User: The target is a PsbP C-terminal domain-containing protein from rosids.

Target sequence: MALAHDSAFKDRYLQLQSVRVRFIPTEKNDIREVGPMDEVVYDLVKHKFAAPNQVATIYDMKERVEDGRSYYTFEYGLRTPIYATTSFATVAVGNNRYYTLIVGANERRWRKVKKQLQVVADSLKILEI

Starting minibinder: EELVLSPRYFSEETRRRIAELLLGESREAAEEPENREEAERQIAEIERFLENLGEPDATLRVRYFDPR

Predicted structure:
Amino acid sequence: MALAHDSAFKDRYLQLQSVRVRFIPTEKNDIREVGPMDEVVYDLVKHKFAAPNQVATIYDMKERVEDGRSYYTFEYGLRTPIYATTSFATVAVGNNRYYTLIVGANERRWRKVKKQLQVVADSLKILEI
Amino acid sequence: EELVLSPRYFSEETRRRIAELLLGESREAAEEPENREEAERQIAEIERFLENLGEPDATLRVRYFDPR
């Protein structure tokens, strides 16, 4: 384990963990092939994003289509007894990859940054390679 | 691990908006004296990336991104 001081200190003050981007190989061609939005979002939040000690709540979800590609964007919270965070996430499939963008903040900062994070999540656009 | 804002996968607008978010967070971190040196280095790197965003190879790499 990184020293608790070093790891926690950097995460707390630089807040770079508020932005996560992942991509995983897939044979699917569009996020709709993974499943309907409510089922995909539920599975991601409850089974993949939430750790076992976190309680997850889904606040909103919406779909958009841009240049023939579907995107699911959702707002969700993760809570433990000592921490709460809220995030926007956007997922999409393209270039044989399943993309996930998550932008979030702790409860203390959420009101300050929510609009900015929403703009970021709504702006995800995956280019054809 | 690191976050890589690469023109191979993300549009210029997506990269700009993410970099602007990171810049704002880095500027806020710089308000604390204990973070100032590291935060100011990151601010400079992000500002340089934003200035050069139109370049075909413009890429931002952000460390400390994923502590998971």

All structures and outcomes here are computed predictions, untested by experiment.

For the first step, characterise the effect of the binder swaps Gln42→Glu + Arg63→Glu on binding.

Reply: Neutral: predicted binding is about the same, so the starting design remains the parent. Binder Gln42, in the second helix, and Arg63, in the second strand, only graze target Leu16, which may be why replacing them matters little. The variant cannot be placed reliably, so the glutamates' contacts are unknown.

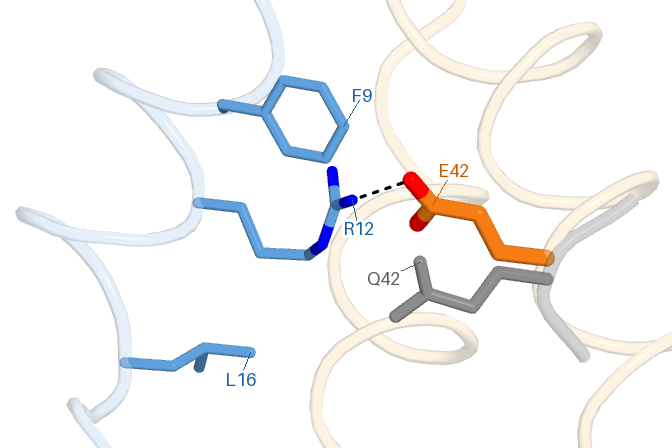
Gln42→Glu near target Phe9, Arg12 and Leu16, with the old side chain gray, the new one orange and target residues blue. Dashes in these pictures mark polar contacts in a single prediction; some don't hold up in repeat predictions, and the text doesn't count them.

User: Which direction does binding move with Glu32→Leu + Glu34→Leu?

Reply: Downward, in the prediction, so the parent stays. Neither binder Glu32, in a loop, nor Glu34, in the second helix, has a steady target contact, and the variant's position is uncertain. Contacts do not explain the loss.

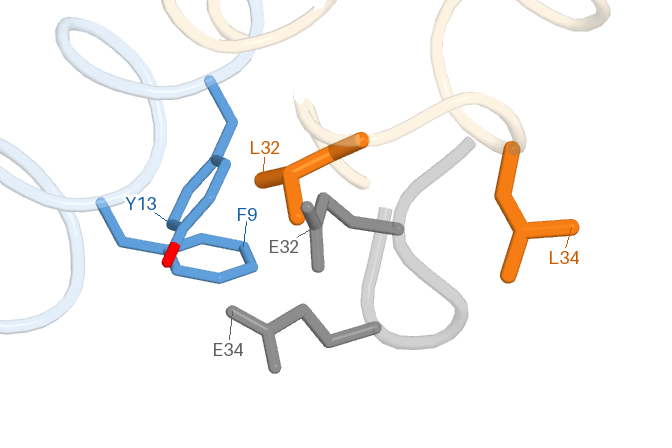
Glu32→Leu + Glu34→Leu laid onto the parent's pose, with target Phe9 and Tyr13.

User: Could Leu21→His + Glu25→Ile give the binder a tighter hold on the target?

Reply: Yes, a far tighter predicted hold, and this becomes the parent. Both swaps sit in the binder's first helix. Leu21 lies against target Val19, Val103, Gln116, Leu117 and Val120, of which histidine keeps Leu117 and Val120. Binder Glu25 touches target Gln15 and hydrogen-bonds to Ser18, whereas isoleucine rests against target Phe9 and Gln17.

The binder also shifts: its Leu3 gains a backbone hydrogen bond with target Ala8 and packing against Ala8 and Phe9, while its Tyr9 loses a backbone bond with target Leu127. A nonpolar side chain plausibly suits the Phe9 ring, but neither swap can be credited alone.

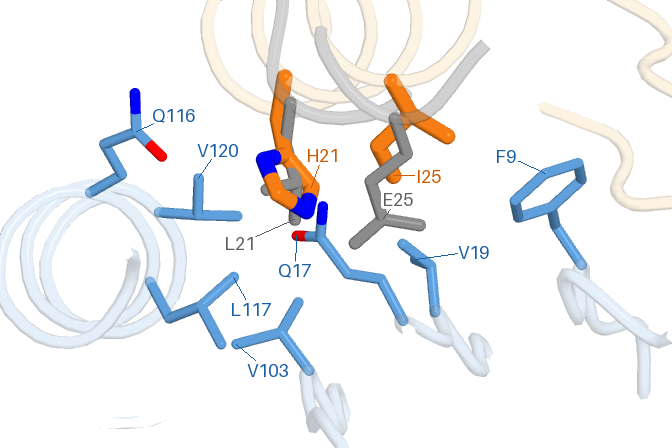
Leu21→His + Glu25→Ile with target Phe9, Gln17, Val19, Leu117 and Val120.

User: Characterise the effect of Tyr9→Arg + Tyr64→Phe.

Reply: Unfavourable: predicted binding suffers greatly, and the parent is kept. Both tyrosines are in binder loops. Tyr9 hydrogen-bonds to target His5 and leans on His5 and Phe23, while binder Tyr64 meets target Phe9, Lys10 and Arg12. The new contacts are unresolved, but losing the ring at 9 or the hydroxyl at 64 could be responsible.

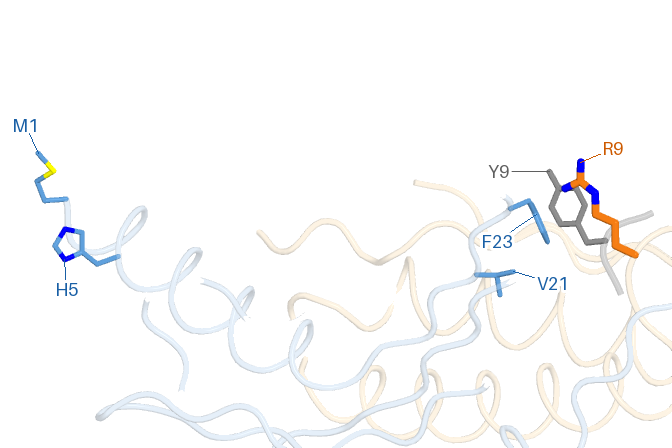
Tyr9→Arg with target Met1, His5, Val21 and Phe23.

User: Which way does binding move with Leu5→Ala + Phe10→Glu?

Reply: Sharply downward, as modelled, so both are dropped. Binder Leu5, in the first strand, only brushes target Val21, but the binder's loop residue Phe10 nestles against target Val21, Tyr99 and Leu124. No dependable pose emerges. A charge in that hydrophobic patch is probably costly, though the alanine may contribute.

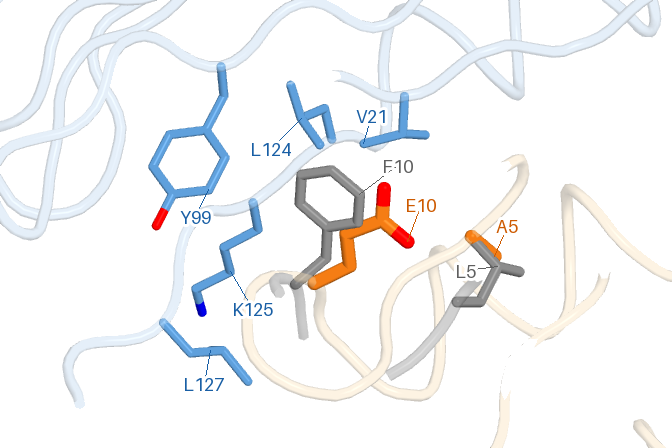
Leu5→Ala + Phe10→Glu with target Val21, Tyr99 and Leu124.

User: Could Leu5→Asn + Ile18→Arg tighten the hold?

Reply: No, a much looser hold is predicted, and the parent stands. Binder Ile18, in the first helix, contacts target Leu101, and binder Leu5 skims target Val21. The variant's placement is unclear, but polar replacements could disturb this nonpolar contact or the binder's own fold.

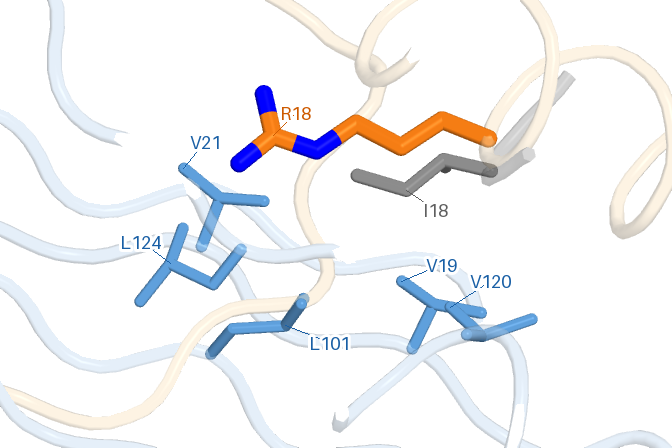
Ile18→Arg laid onto the parent's pose, with target Val19, Leu101 and Val120.

User: Characterise what Val62→Ala + Tyr64→Phe does to binding.

Reply: Unfavourable: computed binding suffers badly, so neither is kept. Binder Val62, in the second strand, and Tyr64 both press against target Phe9. Trimming them may leave that ring less well covered, although there is no reliable pose to confirm it.

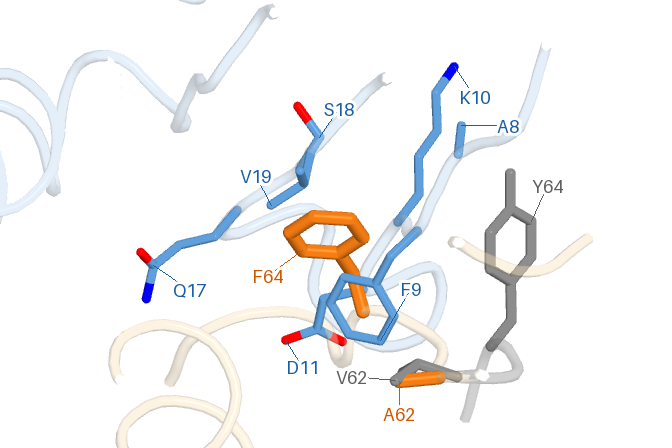
Val62→Ala + Tyr64→Phe laid onto the parent's pose, with target Phe9, Lys10 and Val19.

User: In which direction does Arg8→Ala + Glu28→Trp take binding?

Reply: Steeply downward, by prediction, leaving the parent unchanged. The binder's loop residue Arg8 touches target Met1, and its first-helix Glu28 forms salt bridges with target Arg109 and Lys112. Where the replacements sit is uncertain. Tryptophan cannot pair with those charges and alanine has little reach, so either could hurt.

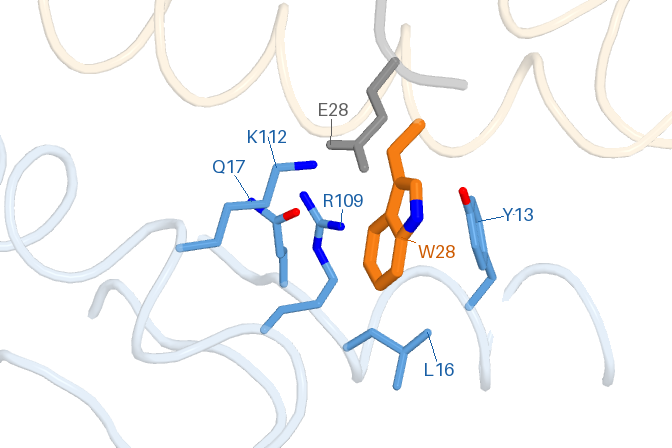
Glu28→Trp with target Tyr13, Arg109 and Lys112.

User: Could Tyr64→Phe + Asp66→Glu give a tighter hold?

Reply: No, the modelled hold is far looser, and the parent stays. The binder's loop residue Asp66 has no lasting target contact, while its Tyr64 lies along target Phe9, Lys10 and Arg12. The variant has no trustworthy pose, and the old contacts do not explain such a loss from mild swaps. Tyr64→Phe keeps appearing in large losses, which casts suspicion on it without isolating it.

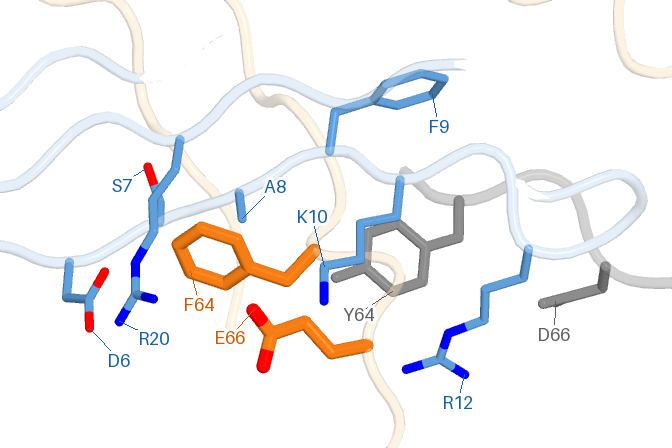
Tyr64→Phe + Asp66→Glu laid onto the parent's pose, with target Phe9, Lys10 and Arg12.

User: Characterise the effect of Ser11→Met + Pro67→Phe.

Reply: Unfavourable: predicted binding suffers heavily, and both loop swaps are discarded. Binder Ser11 shares a backbone hydrogen bond with target Lys125 and fits against Lys125 and Leu127, while binder Pro67 touches target Tyr13. The new arrangement is undetermined, but bulkier side chains may crowd these sites, and losing proline may loosen its loop.

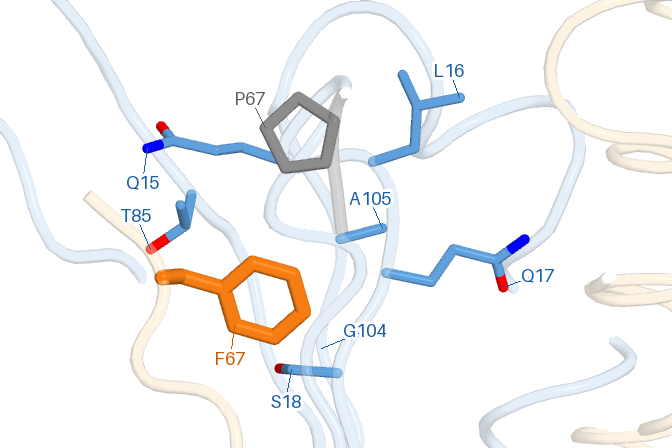
Pro67→Phe laid onto the parent's pose, with target Gln15, Leu16, Gln17 and Ser18.

User: Which direction does binding move with Glu34→Arg + Asn35→Leu?

Reply: Upward, in the prediction, making this the parent. In the binder's second helix, position 34 has no steady target contact before or after. Asn35 grazes target Tyr13, and leucine instead grazes target Leu14. Elsewhere, binder Glu2 gains a backbone hydrogen bond with target Ala8, and binder Tyr64 gains packing and a hydrogen bond with target Asp11. The benefit may therefore be indirect, and it cannot be assigned to either swap.

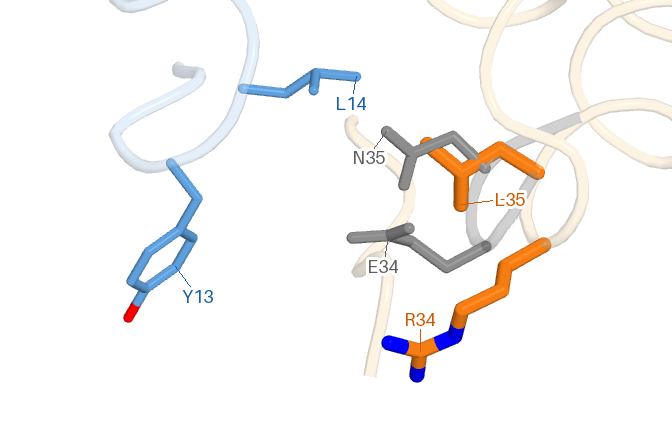
Glu34→Arg + Asn35→Leu with target Tyr13 and Leu14.

User: Could Tyr9→Phe + Leu22→Ile strengthen the hold?

Reply: No, a far looser hold is expected, so the parent is retained. Phenylalanine at binder position 9 still meets target Phe23 but loses the hydrogen bond and packing with His5. In the binder's first helix, Leu22 rests on target Phe9, whereas isoleucine only brushes target Val19. Also lost are binder Arg8's contact with target Met1, binder Thr14's packing with target Ser123, and binder Tyr64's hydrogen bond to target Asp11. Both the hydroxyl and leucine's shape may matter.

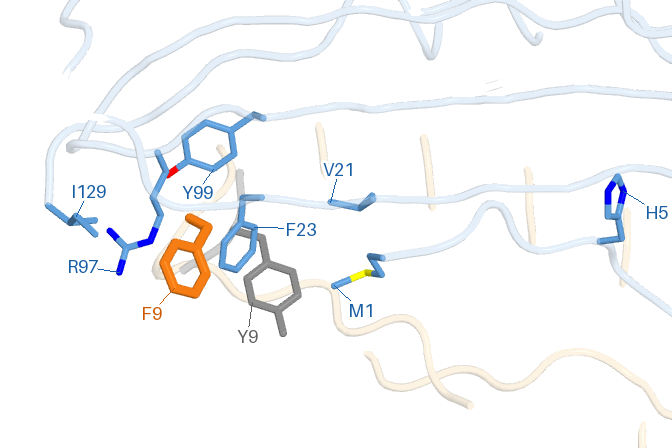
Tyr9→Phe with target Met1, His5 and Phe23.

User: Characterise how Arg8→Tyr + Tyr64→Leu affects binding.

Reply: Unfavourably: modelled binding suffers severely, and the parent stands. Binder Arg8 touches target Met1, while binder Tyr64 spans target Phe9, Lys10, Asp11 and Tyr13. The variant cannot be positioned with confidence. Leucine lacks both tyrosine's broad ring and a hydroxyl to offer Asp11, a plausible cost, though the swap at 8 may share the blame.

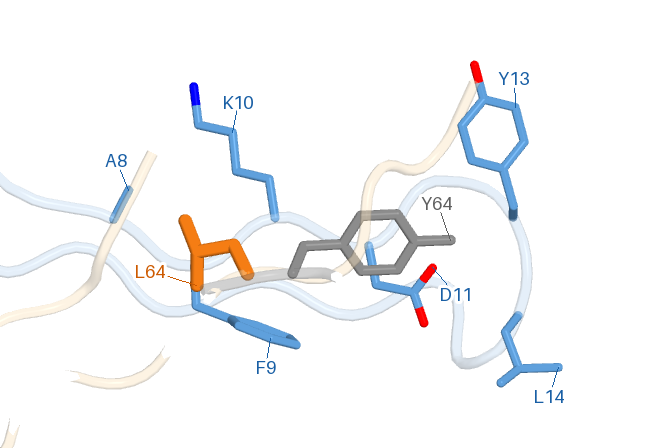
Tyr64→Leu laid onto the parent's pose, with target Phe9, Lys10, Asp11 and Tyr13.

User: Which way does binding go with Glu2→Trp + Leu5→Arg?

Reply: Far downward, as computed, so neither carries forward. Binder Glu2 bonds to target Ala8 through its backbone, and binder Leu5 scarcely reaches target Val21. With the new contacts unknown, the cause is unclear, though these large replacements might unsettle the first strand.

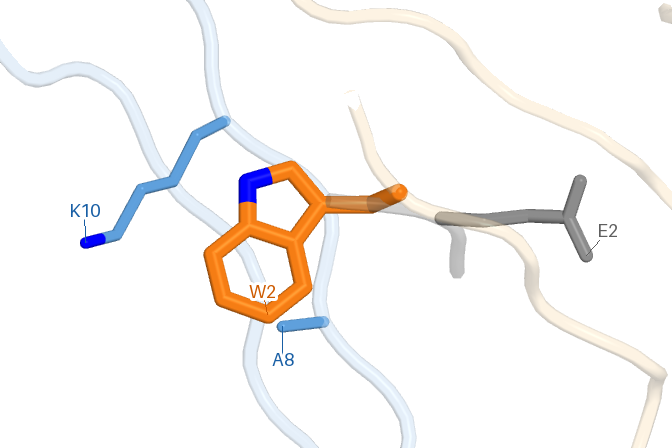
Glu2→Trp with target Ala8 and Lys10.

User: Could Glu2→Asp + Phe10→Ile make the hold tighter?

Reply: No, the predicted hold is much looser, and the parent remains. No convincing pose is found. Isoleucine is hydrophobic but may not fill the space binder Phe10 occupies against target Val21, Tyr99 and Leu124. Aspartate, generally a poor strand former, could also weaken the backbone pairing with target Ala8.

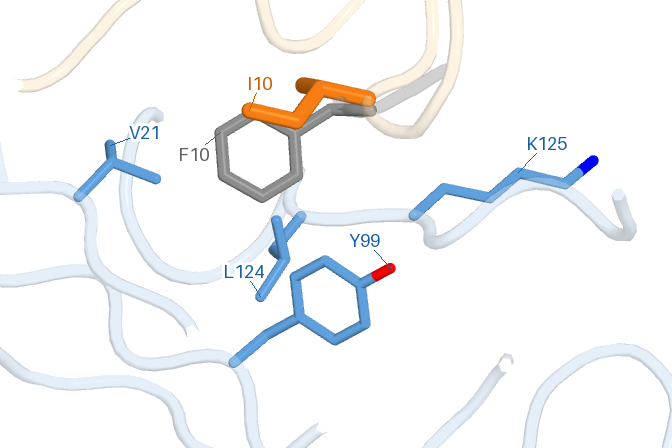
Phe10→Ile with target Val21, Tyr99 and Leu124.

User: Characterise the effect of Leu3→Met + Arg17→Leu.

Reply: Unfavourable: predicted binding suffers greatly, so both are set aside. In the binder's first strand, Leu3 pairs its backbone with target Ala8 and sits among Ala8, Phe9, Val19 and Val21. In its first helix, Arg17 lies along target Val119, Val120 and Ser123. The variant's contacts are uncertain, but flexible methionine may fit less snugly, and leucine lacks arginine's reach.

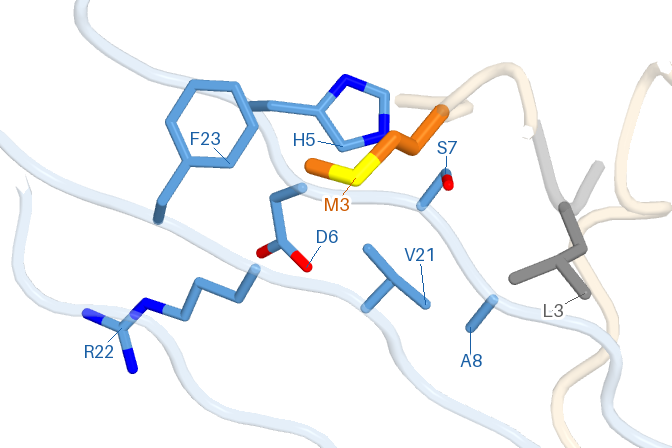
Leu3→Met laid onto the parent's pose, with target Ser7, Ala8 and Val21.

User: Which design is best overall, and what does this target want from a binder?

Reply: The best carries Leu21→His + Glu25→Ile + Glu34→Arg + Asn35→Leu. It is predicted to bind far better than the start, with a confidently modelled interface.

Its sequence: EELVLSPRYFSEETRRRIAEHLLGISREAAEEPRLREEAERQIAEIERFLENLGEPDATLRVRYFDPR

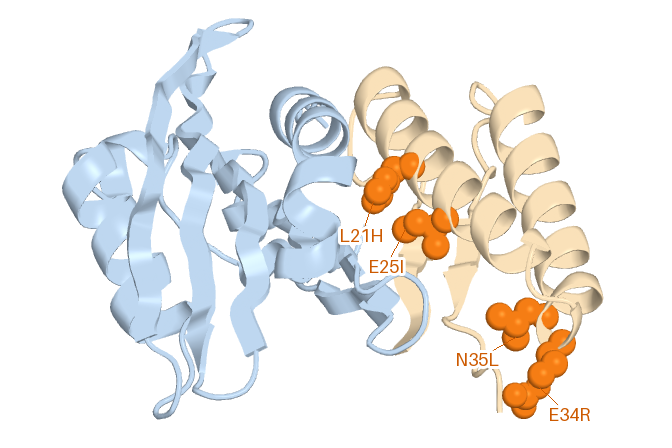
The final complex, with the target pale blue, the binder pale orange and side chains that differ from the start as orange spheres.

The predictions favour nonpolar cover for target Phe9, supplied by binder Leu3, Leu22, Ile25, Val62 and the Tyr64 ring, beside backbone pairing of binder positions 2 and 3 with target Ala8. They also favour an aromatic ring at binder position 10 against target Val21, Tyr99 and Leu124, and tyrosines at binder positions 9 and 64, which hydrogen-bond to target His5 and Asp11 respectively.

The binder's small polar Ser11 and Thr14 bond to the target backbone around Lys125. Along the first helix, the favoured pattern is a long side chain at 17, a hydrophobic one at 18, histidine at 21, which in this design hydrogen-bonds to target Gln17 and Gln116, and an acid at 28 facing target Arg109.

The predictions argue against adding charge at hydrophobic contacts, removing the tyrosine hydroxyls, replacing binder Leu5, or assuming that a similar side chain is a safe substitute. Because every step pairs its swaps, each single-position preference remains an inference.